Substitutions in a minibinder against a GrpB family protein

The target is a GrpB family protein from Dikarya.

Target sequence: MKVAIQPYDPDWPLKFREIQAQLFDILHKVDIISIEHVGSTSIPSLMAKPVLDIDIIIPISSLEAARSALKGAKYYDCGEMNVPGRFAFRQPGYGKLDAAHGRGRNGELRYNTYLMIQGCVALRNHLDAKRVLLENQDLREEYASVKNKLKETEFENIGQYASGKTDILCKILRTAGWSEEDLDPVIKANS

Starting binder sequence: MNRLLRLLIAIMKYLEDVEDLTEEQERALREVQAEVRDLVERNSDGDFESYDAFIERLIKRLIPVFFPDDSDEDVFDRFINIFD

Predicted structure:
Amino acid sequence: MKVAIQPYDPDWPLKFREIQAQLFDILHKVDIISIEHVGSTSIPSLMAKPVLDIDIIIPISSLEAARSALKGAKYYDCGEMNVPGRFAFRQPGYGKLDAAHGRGRNGELRYNTYLMIQGCVALRNHLDAKRVLLENQDLREEYASVKNKLKETEFENIGQYASGKTDILCKILRTAGWSEEDLDPVIKANS
Amino acid sequence: MNRLLRLLIAIMKYLEDVEDLTEEQERALREVQAEVRDLVERNSDGDFESYDAFIERLIKRLIPVFFPDDSDEDVFDRFINIFD
């Protein structure tokens, strides 16, 4: 059973600011570049699951200090898990198997927290997709339409889902200026 | 390498470090690990496209035991960062 996407909630940026302030406190002795609200909840007028995505951007030299500070604040360190340079953390009260779906066990907001090493492809993806979707209403509407269609489709296998999603993601990144060379491995892997 | 096999391997590696697995979780992981080992040994040339349905069944063996609130699509999105 999964949480349906919902209309954009203008409280999401306010909740992000609260979490951001807490993260700055946790990381006050760690050299960090910035803490950013990413993903669909960071884009006004875009439907999204009510789960925030938060990127803590760091130089690689800060990685272990940042991991230690987050663990000391009771965040669960999930590691990179096949995504180079992106270290995933569960918010306090949740373990490795407690993916964020909607409201938490006590009704609290759920959010994903990532340490993102400056310069990694995953970070470029997060920032470029956000920028393009903020700038382009038609693309936002197309992305939302594709997401709804994929959610309404009962796929026989995961490959059908992957192919349907890859086309729109490549269009977004191409709009952001990604070269065909940068996109080629994604297209080949999903073709 | 087959994208479904990459997904399955990513899930298995993620689960290796989980502490305090239930007996059911340990059994499911051990059984899937054994099936993957057998599949790889029998297909040393690395061509796994004829095994998509089998690999997907192994993925679906793990998902309800470890991620009961996720759809298959949610798990794919979490473990394959194609460009979120």
């Amino acid at each position: 059973m999964k949480v349906a996407i919902q209309p954009y909630d203008p409280d999401w940026p306010l909740k992000f600011r609260e979490i951001q302030a807490q993260l700055f406190d946790i990381l006050h002795k760690v050299d960090i570049i910035s803490i950013e609200h990413v993903g669909s909840t960071s884009i006004p007028s875009l439907m999204a699951k009510p789960v925030l995505d938060i990127d803590i951007i760091i130089p690689i030299s800060s990685l272990e200090a940042a991991r230690s500070a987050l663990k000391g604040a009771k965040y669960y360190d999930c590691g990179e898990m096949n995504v180079p340079g992106r270290f995933a953390f569960r918010q306090p009260g949740y373990g490795k198997l407690d993916a964020a779906h909607g409201r938490g066990r006590n009704g609290e907001l759920r959010y994903n927290t990532y340490l993102m090493i400056q310069g990694c492809v995953a970070l470029r993806n997060h920032l470029d997709a956000k920028r393009v979707l903020l700038e382009n209403q038609d693309l936002r509407e197309e992305y939302a339409s594709v997401k709804n269609k994929l959610k309404e489709t009962e796929f026989e296998n995961i490959g059908q889902y992957a192919s349907g999603k890859t086309d729109i993601l490549c269009k977004i990144l191409r709009t952001a200026g990604w070269s065909e060379e940068d996109l080629d491995p994604v297209i080949k892997a999903n073709s | 390498m087959n994208r479904l096999l990459r997904l399955l391997i990513a899930i298995m590696k993620y689960l290796e470090d989980v502490e305090d697995l239930t007996e059911e979780q340990e059994r499911a992981l051990r059984e899937v690990q054994a099936e993957v080992r057998d599949l790889v040994e029998r297909n040393s040339d690395g061509d796994f496209e004829s095994y998509d349905a089998f690999i997907e069944r192994l993925i679906k063996r793990l998902i309800p035991v470890f991620f009961p609130d996720d759809s298959d699509e949610d798990v794919f999105d979490r473990f394959i960062n194609i460009f979120d």

All the structures and binding effects described here come from computation, not from measurement.

What happens with phenylalanine in place of Ile80, in the binder's fourth helix? The mutant outperforms the starting design in silico. Either side chain only grazes the target's Asn82, so the local contacts do not explain the gain. This mutant becomes the parent, the design on which further substitutions are made and judged.

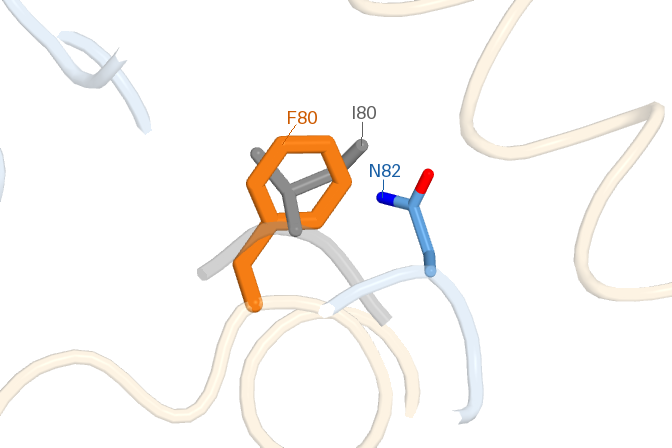
Phenylalanine in place of Ile80 beside target Asn82, with the old side chain gray, the new one orange and the target's residues blue. These views use one predicted model apiece and draw its polar contacts as dashes; only those that persist from model to model count as bonds in the text.

How does serine in place of Asp70 fare, in the binder loop before the fourth helix? Predicted affinity decreases. Aspartate rests against the target's Ala99, whereas the smaller serine hardly reaches Ala99 or His101. Binder Asp84 also loses its salt bridge to target Lys147, so the cost may extend beyond the loop. Asp70 stays.

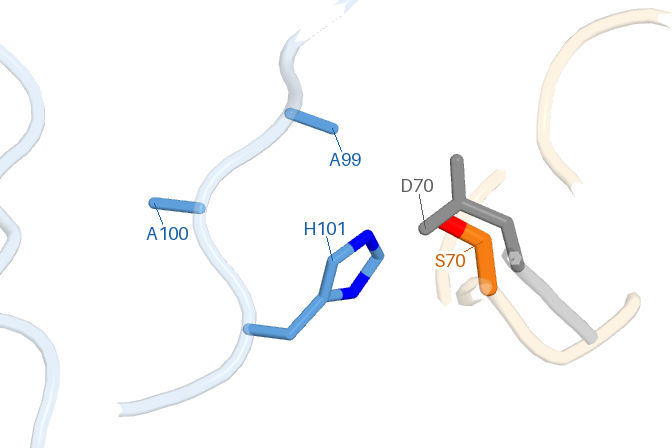
Serine in place of Asp70, with target Ala99, Ala100 and His101.

What about asparagine in place of Asp84, the binder's last residue? It scores about level with the parent and is not adopted. The salt bridge to target Lys147 gives way to hydrogen bonds between the binder's backbone and target Ser40, which may make for an even trade.

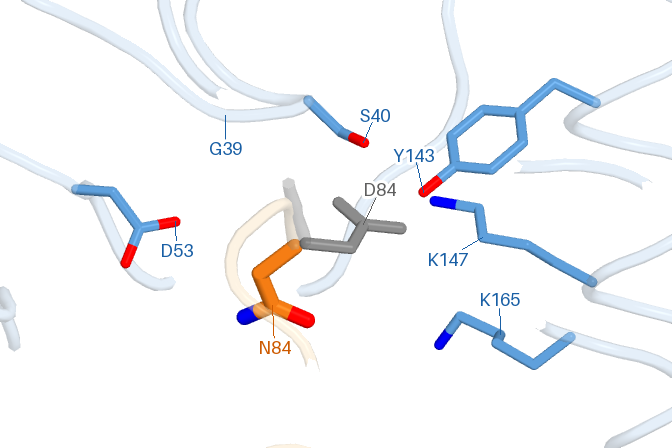
Asparagine in place of Asp84, with target residues including Ser40 and Lys147.

And aspartate in place of Asn81, in the binder's tail? Predicted affinity is essentially unchanged. Asparagine only brushes the target's Arg86 and His126, while aspartate forms a salt bridge with the first, hydrogen-bonds to the second and lies against target Val83 and Ala122. The cost of stripping water from a charge may cancel these gains. The parent keeps Asn81.

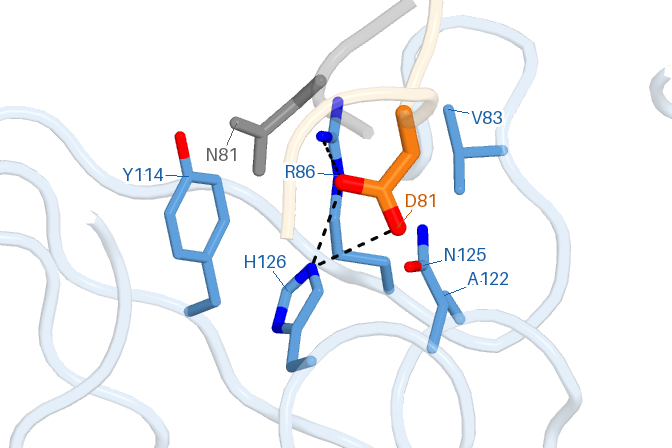
Aspartate in place of Asn81, with target Val83, Arg86, Ala122 and His126.

What does tryptophan in place of Glu56 do in the binder's third helix? The mutant is inferior by the score and is set aside. Both residues contact target Asn157 and Ile158, but only glutamate hydrogen-bonds to the Ile158 backbone. The bulky ring finds no new partner, suggesting that an acidic side chain suits this spot better.

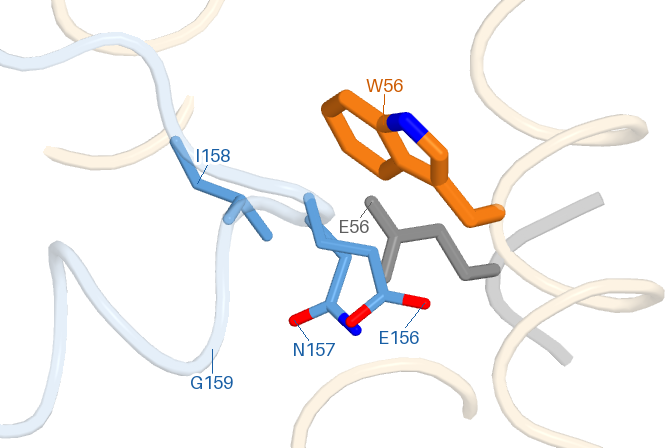
Tryptophan in place of Glu56, with target Glu156 through Gly159.

What follows from glutamine in place of Asp17, just past the binder's first helix? Predicted affinity decreases sharply. The salt bridge with target Lys96 becomes a hydrogen bond from a neutral amide, and the backbone of binder Tyr14 loses its bond to the same lysine. Charge pairing appears important here, and Asp17 remains.

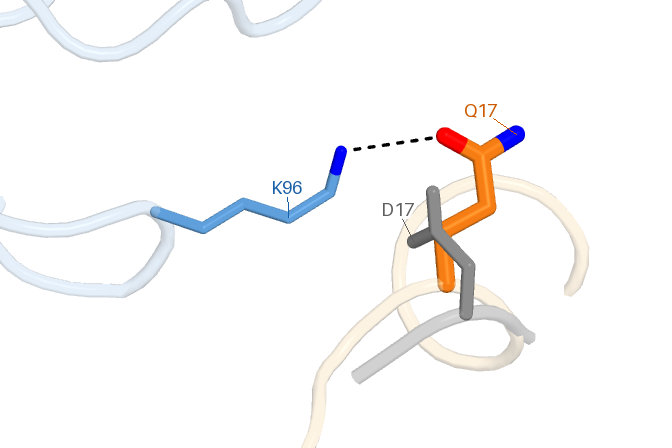
Glutamine in place of Asp17, with target Lys96.

Back in the binder loop, how does tryptophan in place of Asp70 compare? It underperforms the parent in silico and is dropped. The ring spreads over target Leu97, Asp98 and Ala99, with a hydrogen bond to the Leu97 backbone. Binder Phe66, however, loses contact with Leu97, so the new interactions may come at the expense of existing ones.

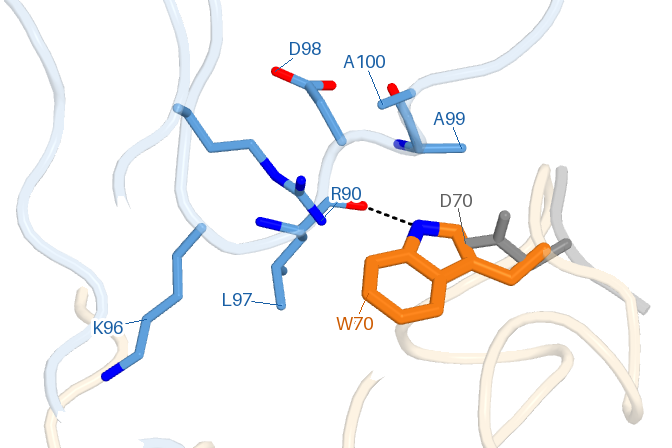
Tryptophan in place of Asp70, with target Arg90 and Lys96 through Ala100.

What would you expect from valine in place of Arg3, early in the binder's first helix? Predicted affinity increases, making this the new parent. Valine gives up arginine's hydrogen bonds to target Ser163 and the Asn190 backbone but still nestles against Asn190 and Ser191. Perhaps a compact side chain supplies that contact without the cost of immobilizing a long, charged one.

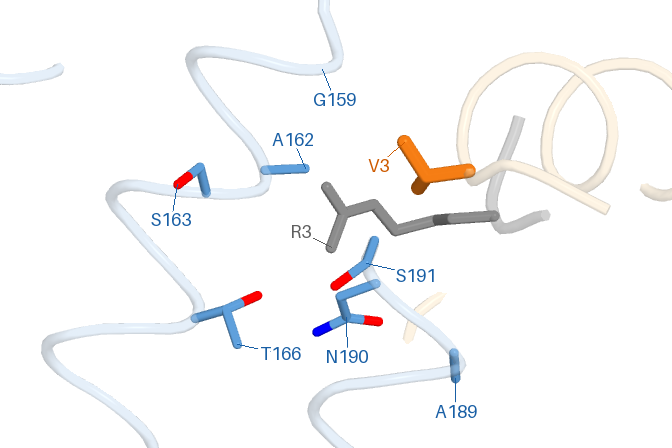
Valine in place of Arg3, with target residues including Ser163, Asn190 and Ser191.

How about tryptophan in place of Pro68, in the loop after the binder's third helix? The mutant scores far below the parent. Proline has no lasting contact with the target. Tryptophan reaches target Met1, but the binder shifts position and its Asp17 loses the salt bridge to target Lys96. Proline, which is retained, may matter because its rigid ring shapes the loop.

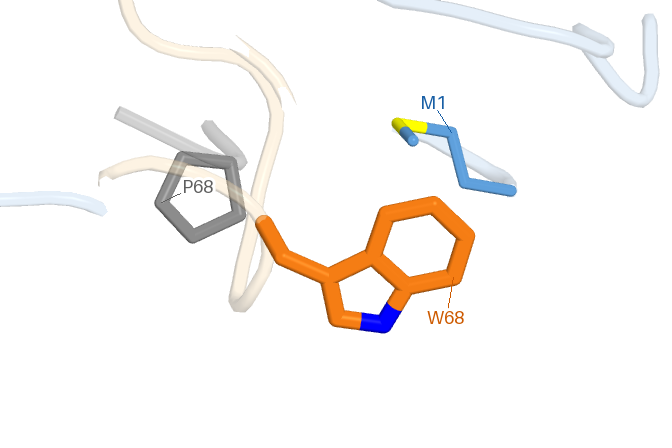
Tryptophan in place of Pro68 near target Met1, with the old binder laid onto the new pose.

What if the binder takes both aspartate in place of Glu56, in the third helix, and leucine in place of Phe83, in the tail? The pair is superior by the score, and both are carried forward. Residue 56 keeps its charge and its contact with target Asn157. Leucine leaves the target's Ile43, Ala129, Lys130 and Leu133 for Val38 and Asp53, while preserving contact with Gly39 and His126 and a backbone hydrogen bond to Tyr143. The tail may sit more comfortably this way, but neither substitution can be credited alone.

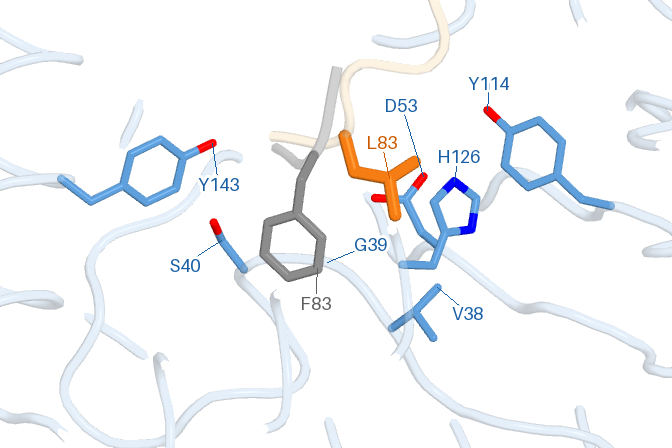
Leucine in place of Phe83, with target Val38, Gly39, Asp53, His126 and Tyr143.

Where does leucine in place of Arg78, in the binder's fourth helix, leave us? Predicted affinity stays about the same. Leucine removes a positive charge near target Arg90, keeping the contacts with target Met81 and Ala100 and the backbone hydrogen bond to Arg86. The like charges apparently cost little overall, and the parent stands.

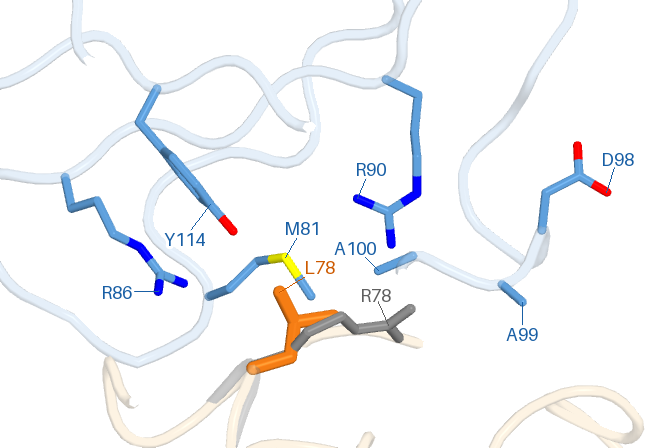
Leucine in place of Arg78, with target Met81, Arg86, Arg90 and Ala100.

What comes of proline in place of Asp70 in the binder loop? Predicted affinity is far lower. In this parent, aspartate touches target Ala99 and hydrogen-bonds to the Ala100 backbone. Proline does neither, merely skimming target Met1, and its ring may distort the loop. Since serine and tryptophan also fall short, aspartate's combination of size and charge seems to suit the site, and it stays.

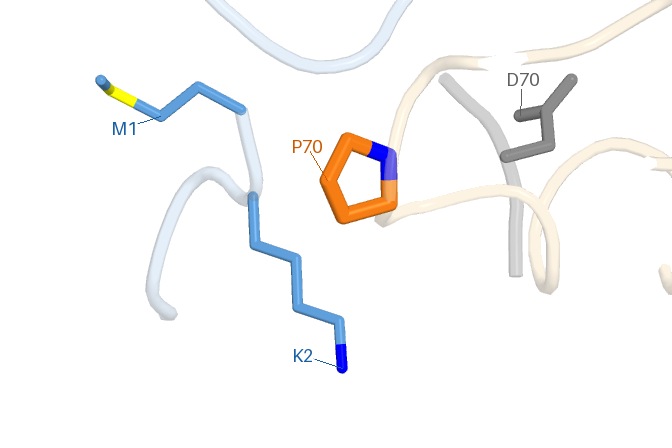
Proline in place of Asp70 near target Met1 and Lys2, with the old binder laid onto the new pose.

How does the binder respond to asparagine in place of Val3, in its first helix, with phenylalanine in place of Glu73, in its fourth? It underperforms by a wide margin in silico. Asparagine hydrogen-bonds to the target backbone at Lys188 and Ser191 but loses valine's contact with Asn190. Phenylalanine stays on target Tyr161, exchanging Ile158 for Lys151 and Phe155. Either change could be responsible, and neither is kept.

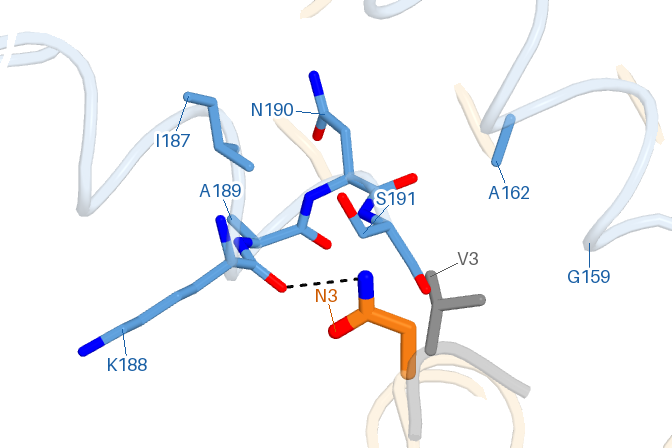
Asparagine in place of Val3, with target residues including Lys188, Asn190 and Ser191.

And histidine in place of Leu15, in the binder's first helix, together with asparagine in place of Glu73? This mutant is far inferior by the score and is discarded. Residue 15 scarcely meets target Leu97 in either form, yet binder Val18, Phe66 and Phe67 all lose their hold on that leucine. Asn73 keeps target Tyr161 but loses Ile158. A polar histidine might unsettle the hydrophobic cluster, though the two substitutions cannot be separated.

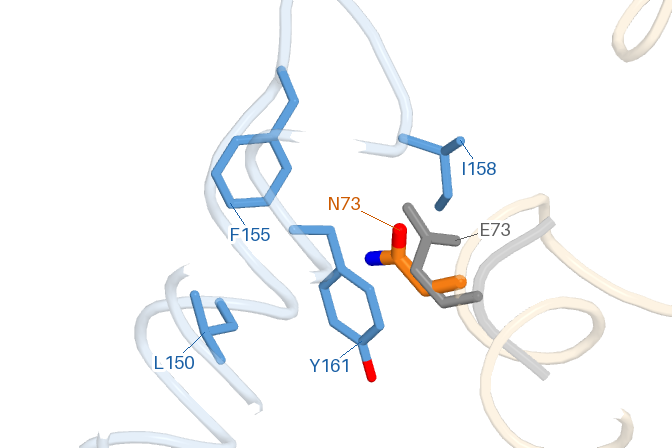
Asparagine in place of Glu73, with target Leu150, Phe155, Ile158 and Tyr161.

What is the effect of isoleucine in place of Leu7, also in the binder's first helix? Predicted affinity is lower, so leucine remains. Both isomers make only glancing contact with target Ile158, which offers no explanation. Farther away, binder Asp69 and Asp70 lose hydrogen bonds to the target backbone, but the connection is unclear.

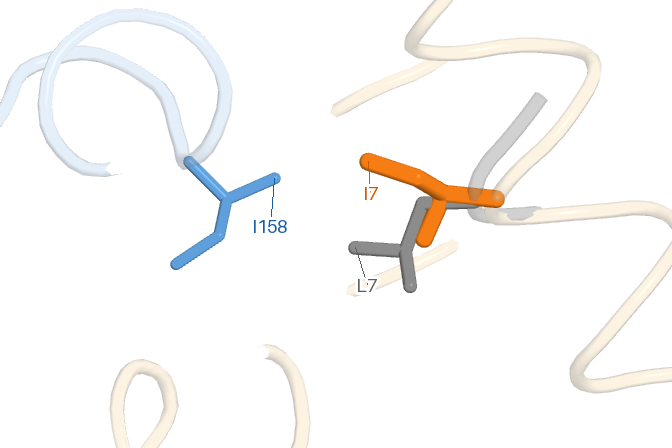
Isoleucine in place of Leu7, with target Ile158.

How does glutamine in place of Asn2 do, near the binder's amino terminus? It scores much like the parent, which is retained. Each amide lies at the fringe of target Ser191 and no other contact changes, as fits a position that contributes little.

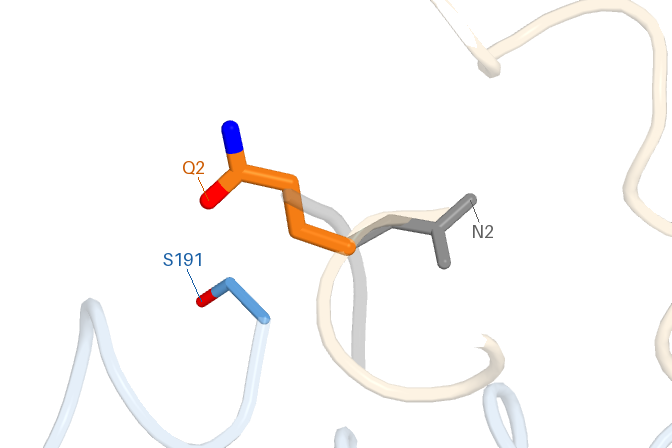
Glutamine in place of Asn2, with target Ser191.

What of phenylalanine in place of Tyr14, in the binder's first helix? Predicted affinity holds roughly steady. Without the hydroxyl, a hydrogen bond to the backbone of target Lys96 disappears, but the ring still lies against the target's Cys78, Met81 and Lys96. The ring probably does most of the work. The parent keeps tyrosine.

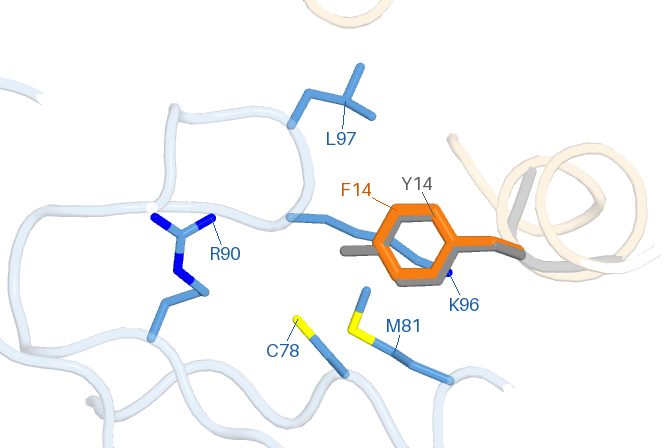
Phenylalanine in place of Tyr14, with target Cys78, Met81, Arg90, Lys96 and Leu97.

What does glutamate in place of Asp74 bring to the binder's fourth helix? Mutant and parent perform about equally in silico, and the substitution is not taken up. Contact with target His101 is lost, but the salt bridge with target Lys49 survives, suggesting that either acid can serve.

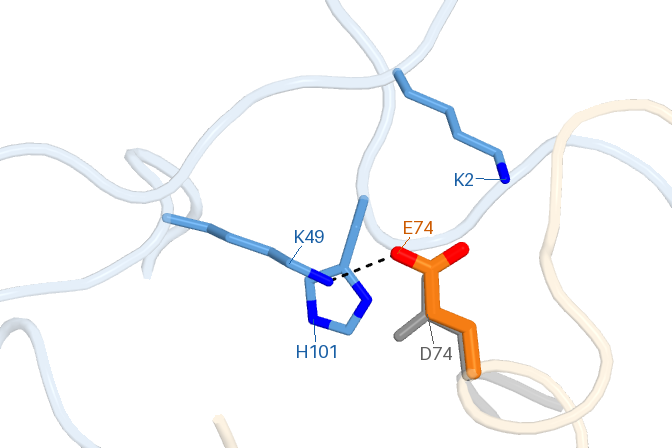
Glutamate in place of Asp74, with target Lys2, Lys49 and His101.

The best design overall carries valine in place of Arg3, aspartate in place of Glu56, phenylalanine in place of Ile80 and leucine in place of Phe83. It scores far above the starting design, and its interface is predicted with confidence.

Final binder sequence: MNVLLRLLIAIMKYLEDVEDLTEEQERALREVQAEVRDLVERNSDGDFESYDAFIDRLIKRLIPVFFPDDSDEDVFDRFFNILD

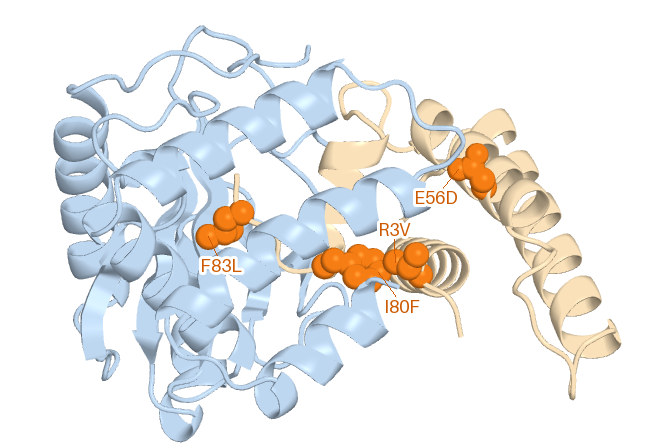
The whole final complex, with the target pale blue, the binder pale orange and the side chains that differ from the start as orange spheres.

What, then, does this target want from a binder? The predictions favor aspartate at binder position 17, paired with target Lys96, and at position 70, beside target Ala99 and Ala100. Either acid serves at binder position 74 opposite target Lys49, and an acid is preferred to tryptophan at 56. Among the binder's nonpolar positions, they favor valine over arginine at 3, leucine over isoleucine at 7 and phenylalanine over isoleucine at 80, and accept tyrosine or phenylalanine at 14. Leucine at 83 is favored in company with Asp56.

The modelled interface also rests on binder Val18, Phe66 and Phe67 around target Leu97, on binder Glu73 and Phe76 against target Ile158 and Tyr161, and on binder Asp77 paired with target Lys165. None of these is substituted on its own, so their importance is inferred.

The predictions argue against neutralizing binder Asp17, disturbing the loop at Pro68 or Asp70, or loosening the cluster around target Leu97. They favor preserving these features over collecting extra contacts, which can leave predicted affinity unchanged or lower.